Substitutions in a minibinder against a PqqD family chaperone

The target is a lasso peptide biosynthesis PqqD family chaperone from Streptomyces.

Target sequence: MSLRMRGDVALCETEDALVLLDERTGRYFQVNRTGALILKELMAGSSVERVAANLARTYPVTLEEASHDVKRLLDQLTEEALVVS

Starting binder sequence: SNLLLQERSGGKKVKISEIEELKKKGLEVLKEEGVLSPELEKRLKEFVKEVIRRVDEEGKELTKDFVKVRIIAFMKQEGIPQKVVNEYQEVVDQ

Structure prediction before any mutation:
């Protein structure tokens, strides 16, 4: 149910960002503040709908825009092969 | 609209000497900040030895920036205060 990173993807909070280190390939990705909130809540087991609602309370965005961002992050993580499914 | 996820990869393969320098600066900052225990020093050296093995023996194409961020991740996993991690980053980015 909860979103899971591949076992060889390390997460690191730096001073400025959340970083995903793909130890298999040597690639790494910076996650912006919105993306970090989405990622952490999905990994904690929150539904897309609950994460979108929390985004809309935290940032000046509509619920529809927040839902789109959640789904877009999921698509990006899948495209980069960073998550298991 | 905003870039939620942005790849930061790119650059040339890291040299072993650059990995050793990143380790040396890590040890120096940790010692200067008073957080370097013998156990932490051993774990950092073992961690860096494995990074070197992956680059040298397995031919992994890691960049200097990747190794830097991975050492930062190691420090945070070890519970090193953010202030000290920031100091390390400043030193190695000079």
């Amino acid at each position: 149910m909860s979103l899971r990173m591949r076992g060889d993807v390390a997460l690191c909070e730096t001073e400025d960002a959340l970083v995903l280190l793909d130890e298999r390939t040597g690639r790494y990705f910076q996650v912006n503040r919105t993306g970090a909130l989405i990622l952490k809540e999905l990994m904690a087991g929150s539904s897309v709908e609950r994460v979108a609602a929390n985004l809309a309370r935290t940032y000046p965005v509509t619920l529809e825009e927040a839902s789109h961002d959640v789904k877009r992050l999921l698509d990006q993580l899948t495209e980069e092969a960073l998550v298991v499914s | 609209s905003n870039l939620l996820l942005q790849e930061r990869s790119g650059g040339k393969k890291v040299k072993i000497s650059e990995i050793e320098e990143l380790k040396k600066k890590g040890l120096e900052v940790l010692k200067e900040e008073g957080v370097l225990s013998p156990e932490l020093e051993k774990r950092l050296k073992e961690f860096v030895k494995e990074v070197i093995r992956r680059v040298d023996e397995e031919g992994k194409e890691l960049t200097k920036d990747f190794v830097k961020v991975r050492i930062i991740a190691f420090m945070k996993q070890e519970g090193i205060p953010q202030k000290v991690v920031n100091e390390y980053q400043e030193v190695v980015d000079q």

All structures and binding effects here are computed estimates that await experimental confirmation.

The first design changes binder Asn2 to Gln, which is predicted to hurt binding severely. Asn2 lies in a loop and hydrogen bonds through its backbone to target Arg72. Glutamine adds only a methylene group, yet the variant cannot be placed reliably on the target, a result the backbone contact does not explain. The starting design is retained.

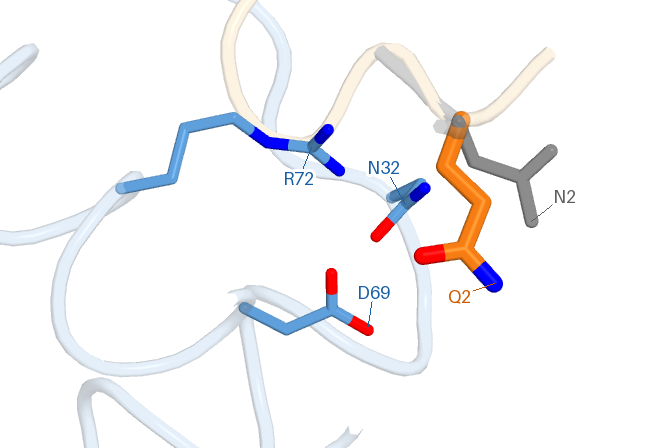
Binder Asn2 to Gln, with the old side chain in gray, the new one in orange, and target Asn32, Asp69 and Arg72 in blue. Here and below, any dashes link polar atoms that lie close in one sampled model; the discussion ignores those that don't recur across predictions.

After Glu7 to Phe and Ser9 to Leu in the binder, the modelled interface is far less stable. Glu7, on the first strand, forms a salt bridge with target Arg27 and rests against target Phe29, while the loop residue Ser9 has no steady partner. No dependable complex emerges. Losing the charge pair may contribute, but the two substitutions cannot be judged separately, and both are dropped.

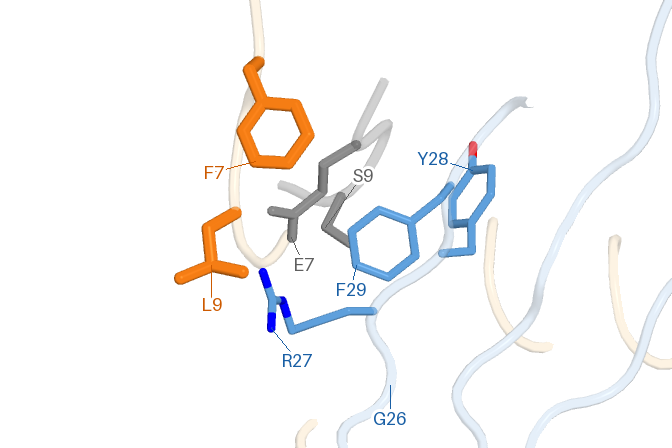
Binder Glu7 to Phe and Ser9 to Leu, laid onto the earlier pose beside target Gly26, Arg27, Tyr28 and Phe29.

Ala73 to Asn, in the binder's third helix, is computed to be unfavorable to binding. Both side chains touch target Cys12, so the polar amide may pay for shedding water without gaining a hydrogen bond in return. Alanine stays.

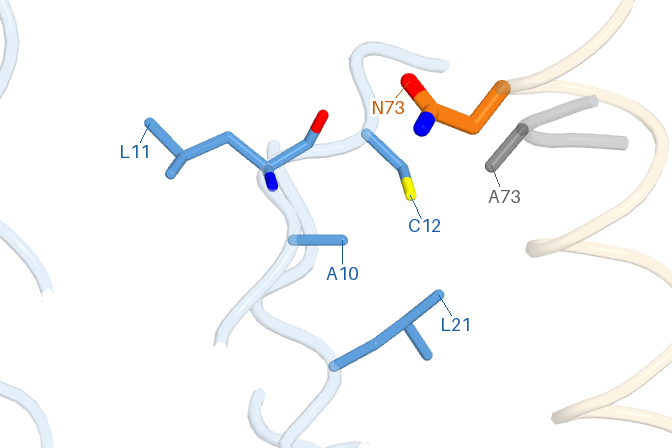
Binder Ala73 to Asn near target Ala10, Leu11, Cys12 and Leu21.

With Gln6 to Thr and Ala73 to Phe in place, the binder is predicted to bind about as well as before. Threonine preserves the strand's main-chain hydrogen bond with target Gln30. Phenylalanine reaches beyond target Cys12 to Ala10, Leu11 and Leu21, but binder Leu5 loses target Leu77 and binder Val69 loses target Val19. Gains and losses may cancel, and neither substitution is kept.

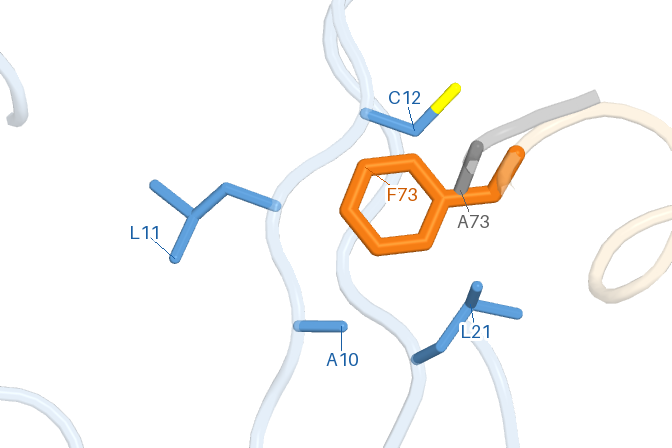
Binder Ala73 to Phe near target Ala10, Leu11, Cys12 and Leu21.

If binder Leu4 is changed to Phe and Phe66 to Lys, predicted binding is badly compromised. Leu4, in a loop, sits among target Thr34, Asp69, Arg72 and Leu73. Phe66, on the third helix, covers target Leu21 to Glu23 and Gly26 to Tyr28. The variant has no trustworthy placement, and with two broad contacts altered at once, this design alone cannot assign the blame. It is set aside.

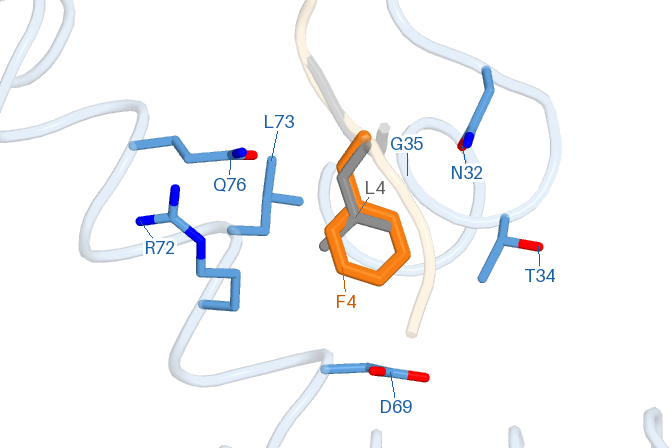
Binder Leu4 to Phe among target Asn32, Thr34, Asp69, Arg72 and Leu73.

Lys76 to Gln in the binder is expected to raise affinity. Either residue at this third-helix position lies against target Glu13 and hydrogen bonds to its backbone, so the contacts do not account for the gain. This variant becomes the best design so far.

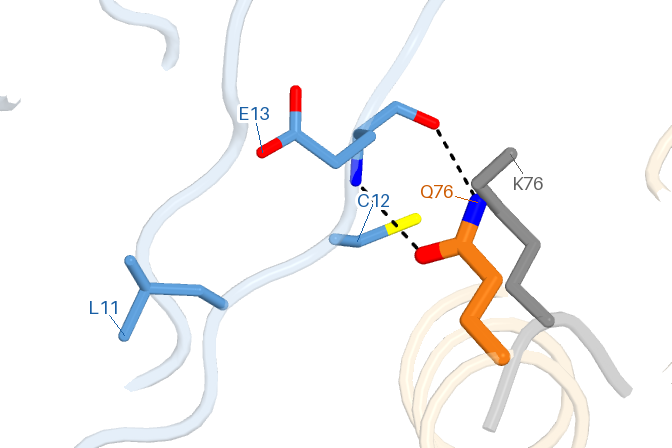
Binder Lys76 to Gln beside target Leu11, Cys12 and Glu13.

Binder Arg70 to Leu, made in that new background, is predicted to hurt binding greatly. From the third helix, the arginine lies along target Ala10, Leu21 and Glu23 and forms a salt bridge with the glutamate. Leucine offers hydrocarbon without the reach or the charge, which may be why no convincing bound arrangement is found. Arginine remains.

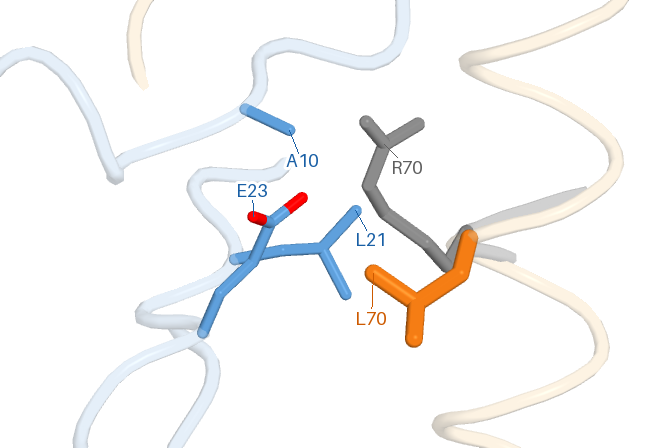
Binder Arg70 to Leu, superimposed on the earlier pose with target Ala10, Leu21 and Glu23.

The interface after binder Ser9 to Tyr and Ile72 to Tyr is computed to be much less stable. In the best design so far, Ser9 grazes target Tyr28, and Ile72, on the third helix, meets target Cys12. The variant's position on the target is uncertain. Either large ring could crowd its site, and neither is carried forward.

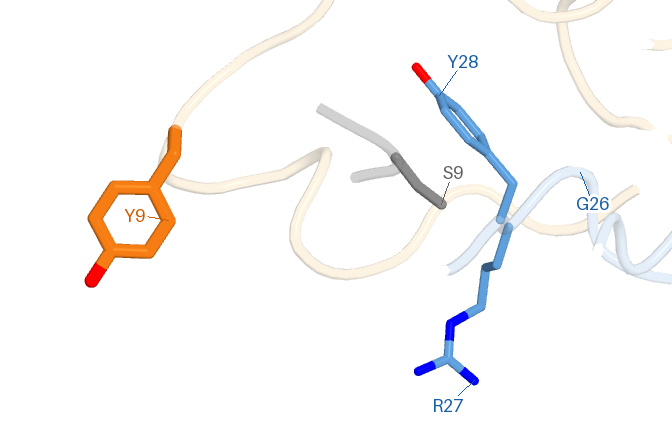
Binder Ser9 to Tyr, laid onto the earlier pose near target Gly26, Arg27 and Tyr28.

Asn2 to His and Ala73 to Val, placed together in the best design so far, appear unfavorable to predicted binding. Where Asn2 now only brushes target Asn32 and Arg72, histidine makes a backbone hydrogen bond to Arg72, and valine keeps the contact with target Cys12. However, binder Arg54, Asp65 and Val69 lose interactions with target Glu23, Tyr28 and Val19, respectively. The pair may shift the binder's seating, and it is discarded.

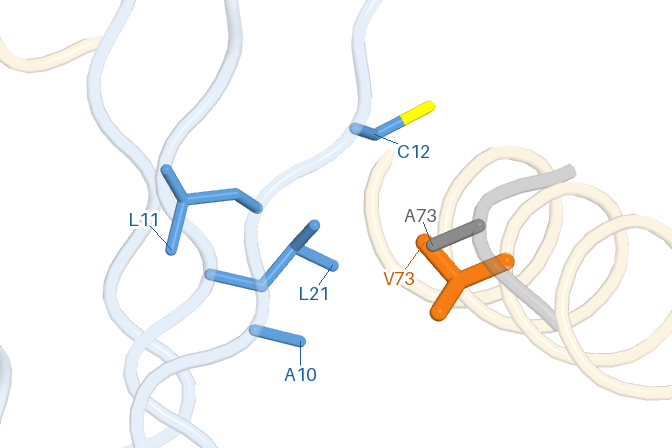
Binder Ala73 to Val near target Ala10, Leu11, Cys12 and Leu21.

With Glu7 to Met alone, the binder is expected to bind far worse. Methionine still lies against target Arg27 and Phe29, but the salt bridge to Arg27 disappears, as does a hydrogen bond from binder Asp65 to target Tyr28. Taken with the earlier phenylalanine variant, this suggests that the negative charge matters, even with target Glu80 close by. Glutamate is retained.

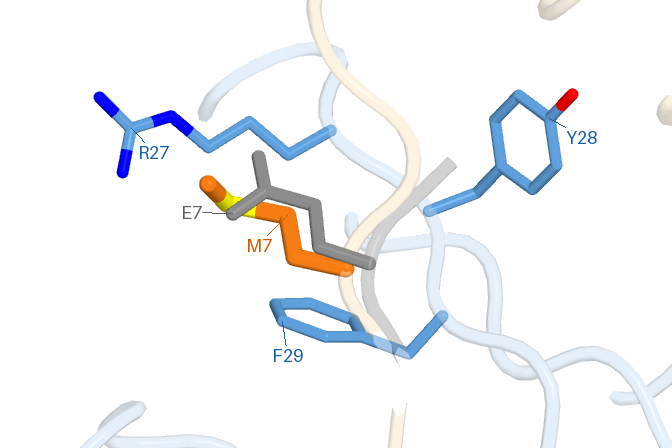
Binder Glu7 to Met beside target Arg27, Tyr28 and Phe29.

If binder Val69 is changed to Tyr, modelled binding is greatly improved. Valine, on the third helix, touches target Cys12, Val19 and Leu21, and tyrosine keeps these while extending to Thr14 and Tyr28. The ring probably fills this largely nonpolar surface more completely. Elsewhere, binder Arg54 trades packing against target Glu23 for a salt bridge, and binder Gln82 and Asn86 gain hydrogen bonds to the target's Glu13 backbone and Glu15, although binder Asp65 loses its bond to Tyr28. Tyr69 joins Gln76 in the best design so far.

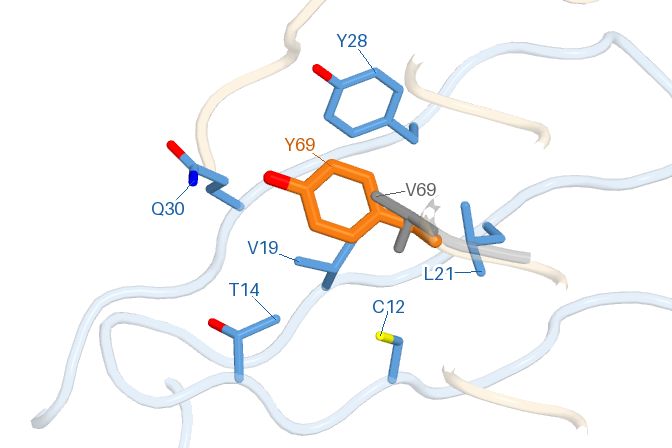
Binder Val69 to Tyr among target Cys12, Thr14, Val19, Leu21 and Tyr28.

Leu4 to Phe in the binder, now on its own, is expected to leave affinity about the same. The main-chain hydrogen bond with target Asn32 persists, and the ring adds contacts with target Ile38 and Gln76 to no evident benefit. This tolerance points toward Phe66 to Lys as the cause of the earlier paired loss, although the background differs. Leucine stays.

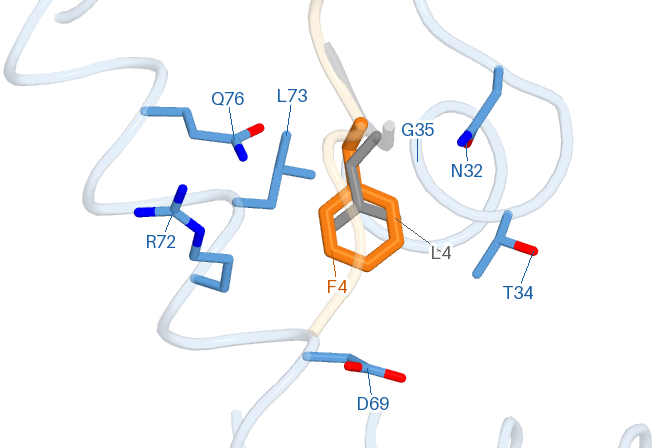
Binder Leu4 to Phe with target Asn32, Thr34, Gly35, Leu73 and Gln76.

Binder Phe66 to Leu is predicted to weaken binding sharply. Leucine still reaches target Leu21 and Gly26 but gives up Asp22, Glu23, Arg27 and Tyr28. Binder Arg54 and Lys60 also lose their polar links to target Glu23 and Arg24. Hydrophobic character alone seems insufficient here, and the broad ring may seat this turn of the target for its neighbors. Phenylalanine is kept.

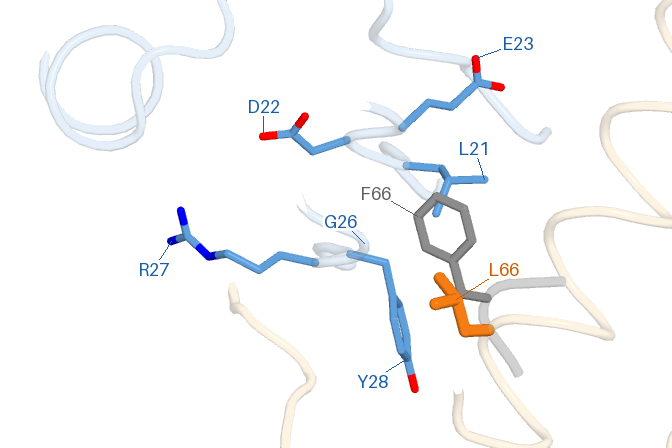
Binder Phe66 to Leu beside target Leu21, Asp22, Glu23, Gly26, Arg27 and Tyr28.

After binder Leu4 to Tyr and Ala73 to Trp, the computed interface is less stable. Tyrosine gains a hydrogen bond to target Asp69 and touches Ile38 but leaves Arg72. Tryptophan reaches target Ala10 as binder Arg70 loses it, and the bond from binder Asn86 to target Glu15 is gone. The added bulk may displace useful contacts, though neither substitution can be singled out. Both are dropped.

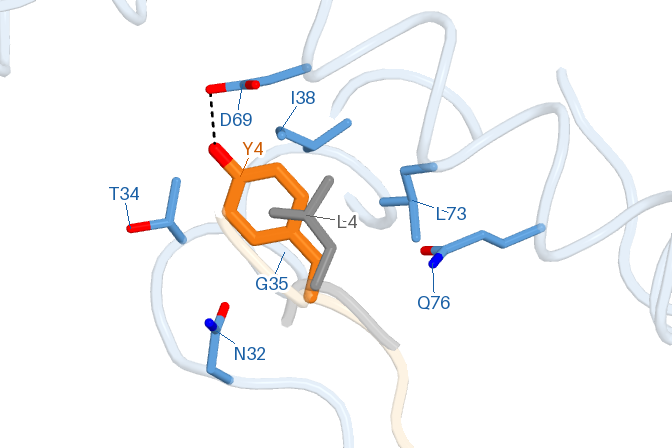
Binder Leu4 to Tyr among target Asn32, Thr34, Ile38, Asp69 and Leu73.

Arg70 to Ala with Ala73 to Tyr, in the best design so far, is modelled as unfavorable to binding. Ala70 only skims target Leu21, and target Glu23 loses its salt bridges to both binder Arg70 and Arg54. Tyr73 contacts target Ala10 and Leu11 in place of Cys12. The lost charge pairs are a plausible cause, consistent with Arg70 to Leu, but the tyrosine's share is unknown. Neither substitution is adopted.

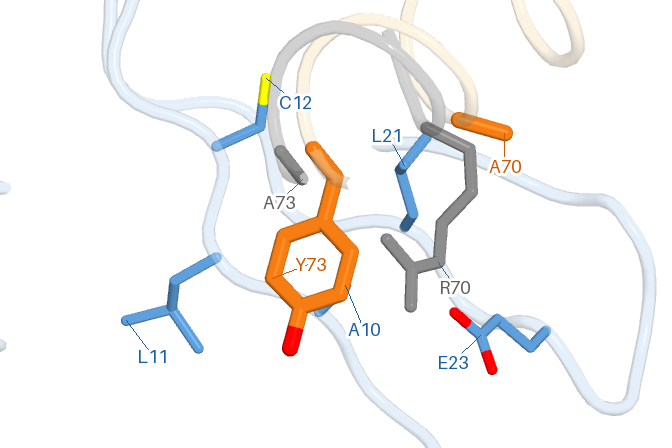
Binder Arg70 to Ala and Ala73 to Tyr with target Ala10, Leu11, Cys12, Leu21 and Glu23.

With Arg8 to Lys and Leu62 to Trp, both in loops, the binder is predicted to bind better. Lysine keeps the main-chain bond with target Tyr28 and the packing against Tyr28 and Gln30, but lacks arginine's hydrogen bond to Gln30. Whereas Leu62 scarcely reaches target Gly26, tryptophan lies against target Glu23 and bonds to its backbone, contacts that binder Arg70 and Arg54 respectively give up. The indole, both a flat surface and a hydrogen bond donor, may suit this loop, but its contribution is not isolated. Both substitutions enter the best design so far.

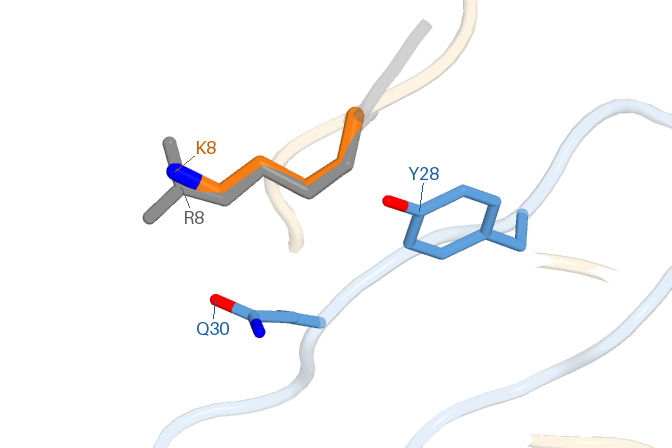
Binder Arg8 to Lys beside target Tyr28 and Gln30.

If binder Gln6 is changed to Lys and Gln76 to Asn, predicted binding is essentially untouched. Position 6 bonds to target Gln30 through the main chain, which probably explains its tolerance. Asparagine reproduces glutamine's contacts with target Glu13, and binder Asn86 gains a bond to the backbone of target Glu15. The pair is not carried forward.

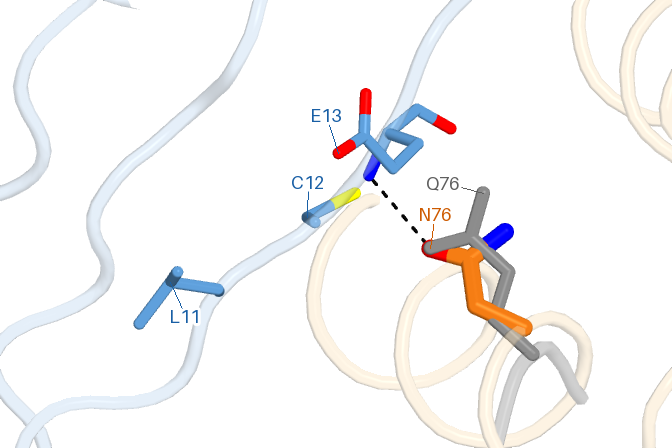
Binder Gln76 to Asn beside target Leu11, Cys12 and Glu13.

Ile72 to Val in the binder is expected to leave affinity intact. The smaller branched side chain still meets target Cys12, and the loss of the bond from binder Gln82 to the target's Glu13 backbone has no apparent cost. Isoleucine remains.

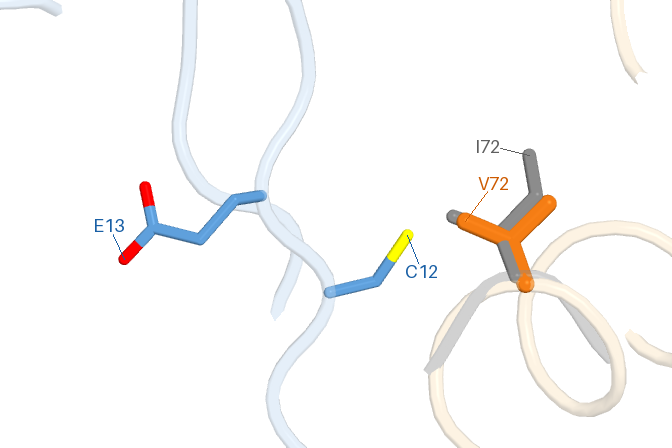
Binder Ile72 to Val near target Cys12 and Glu13.

The best design overall carries Arg8 to Lys, Leu62 to Trp, Val69 to Tyr and Lys76 to Gln. It is predicted to bind far better than the starting design, through a confidently modelled interface.

Final binder sequence: SNLLLQEKSGGKKVKISEIEELKKKGLEVLKEEGVLSPELEKRLKEFVKEVIRRVDEEGKEWTKDFVKYRIIAFMQQEGIPQKVVNEYQEVVDQ

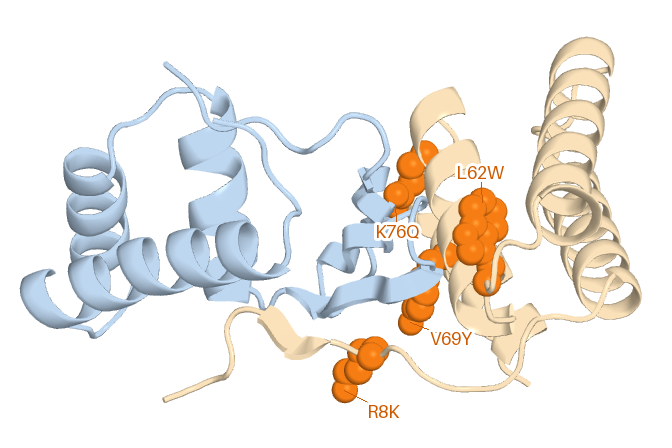
The final complex, with the target in pale blue, the binder in pale orange, and side chains that differ from the start as orange spheres.

The predictions favor a binder that holds this target with two elements. One is the extended segment from binder positions 2 to 8, which pairs its backbone with target Tyr28, Gln30 and Asn32. It is best served by leucine or phenylalanine at position 4 and by glutamate at position 7, opposite target Arg27. Position 6 appears permissive, while asparagine is preferred at position 2 for reasons the contacts leave open.

The other is the binder's third helix, where the predictions favor aromatic rings at positions 66 and 69 against target Leu21 and Tyr28, arginine at 70 to pair with target Glu23, a branched aliphatic residue at 72, and a neutral amide at 76. Binder Trp62, beside target Glu23, is favored in combination with Lys8.

The changes to avoid are removing the charge at binder position 7 or 70 and replacing the ring at 66. Designs with a bulky residue at 9 fare poorly, and none with a larger residue at 73 improves on alanine, although most of that evidence comes from paired substitutions. Extra contact does not by itself raise predicted affinity: it helps most clearly at position 69, where the larger side chain keeps its old partners while reaching new ones.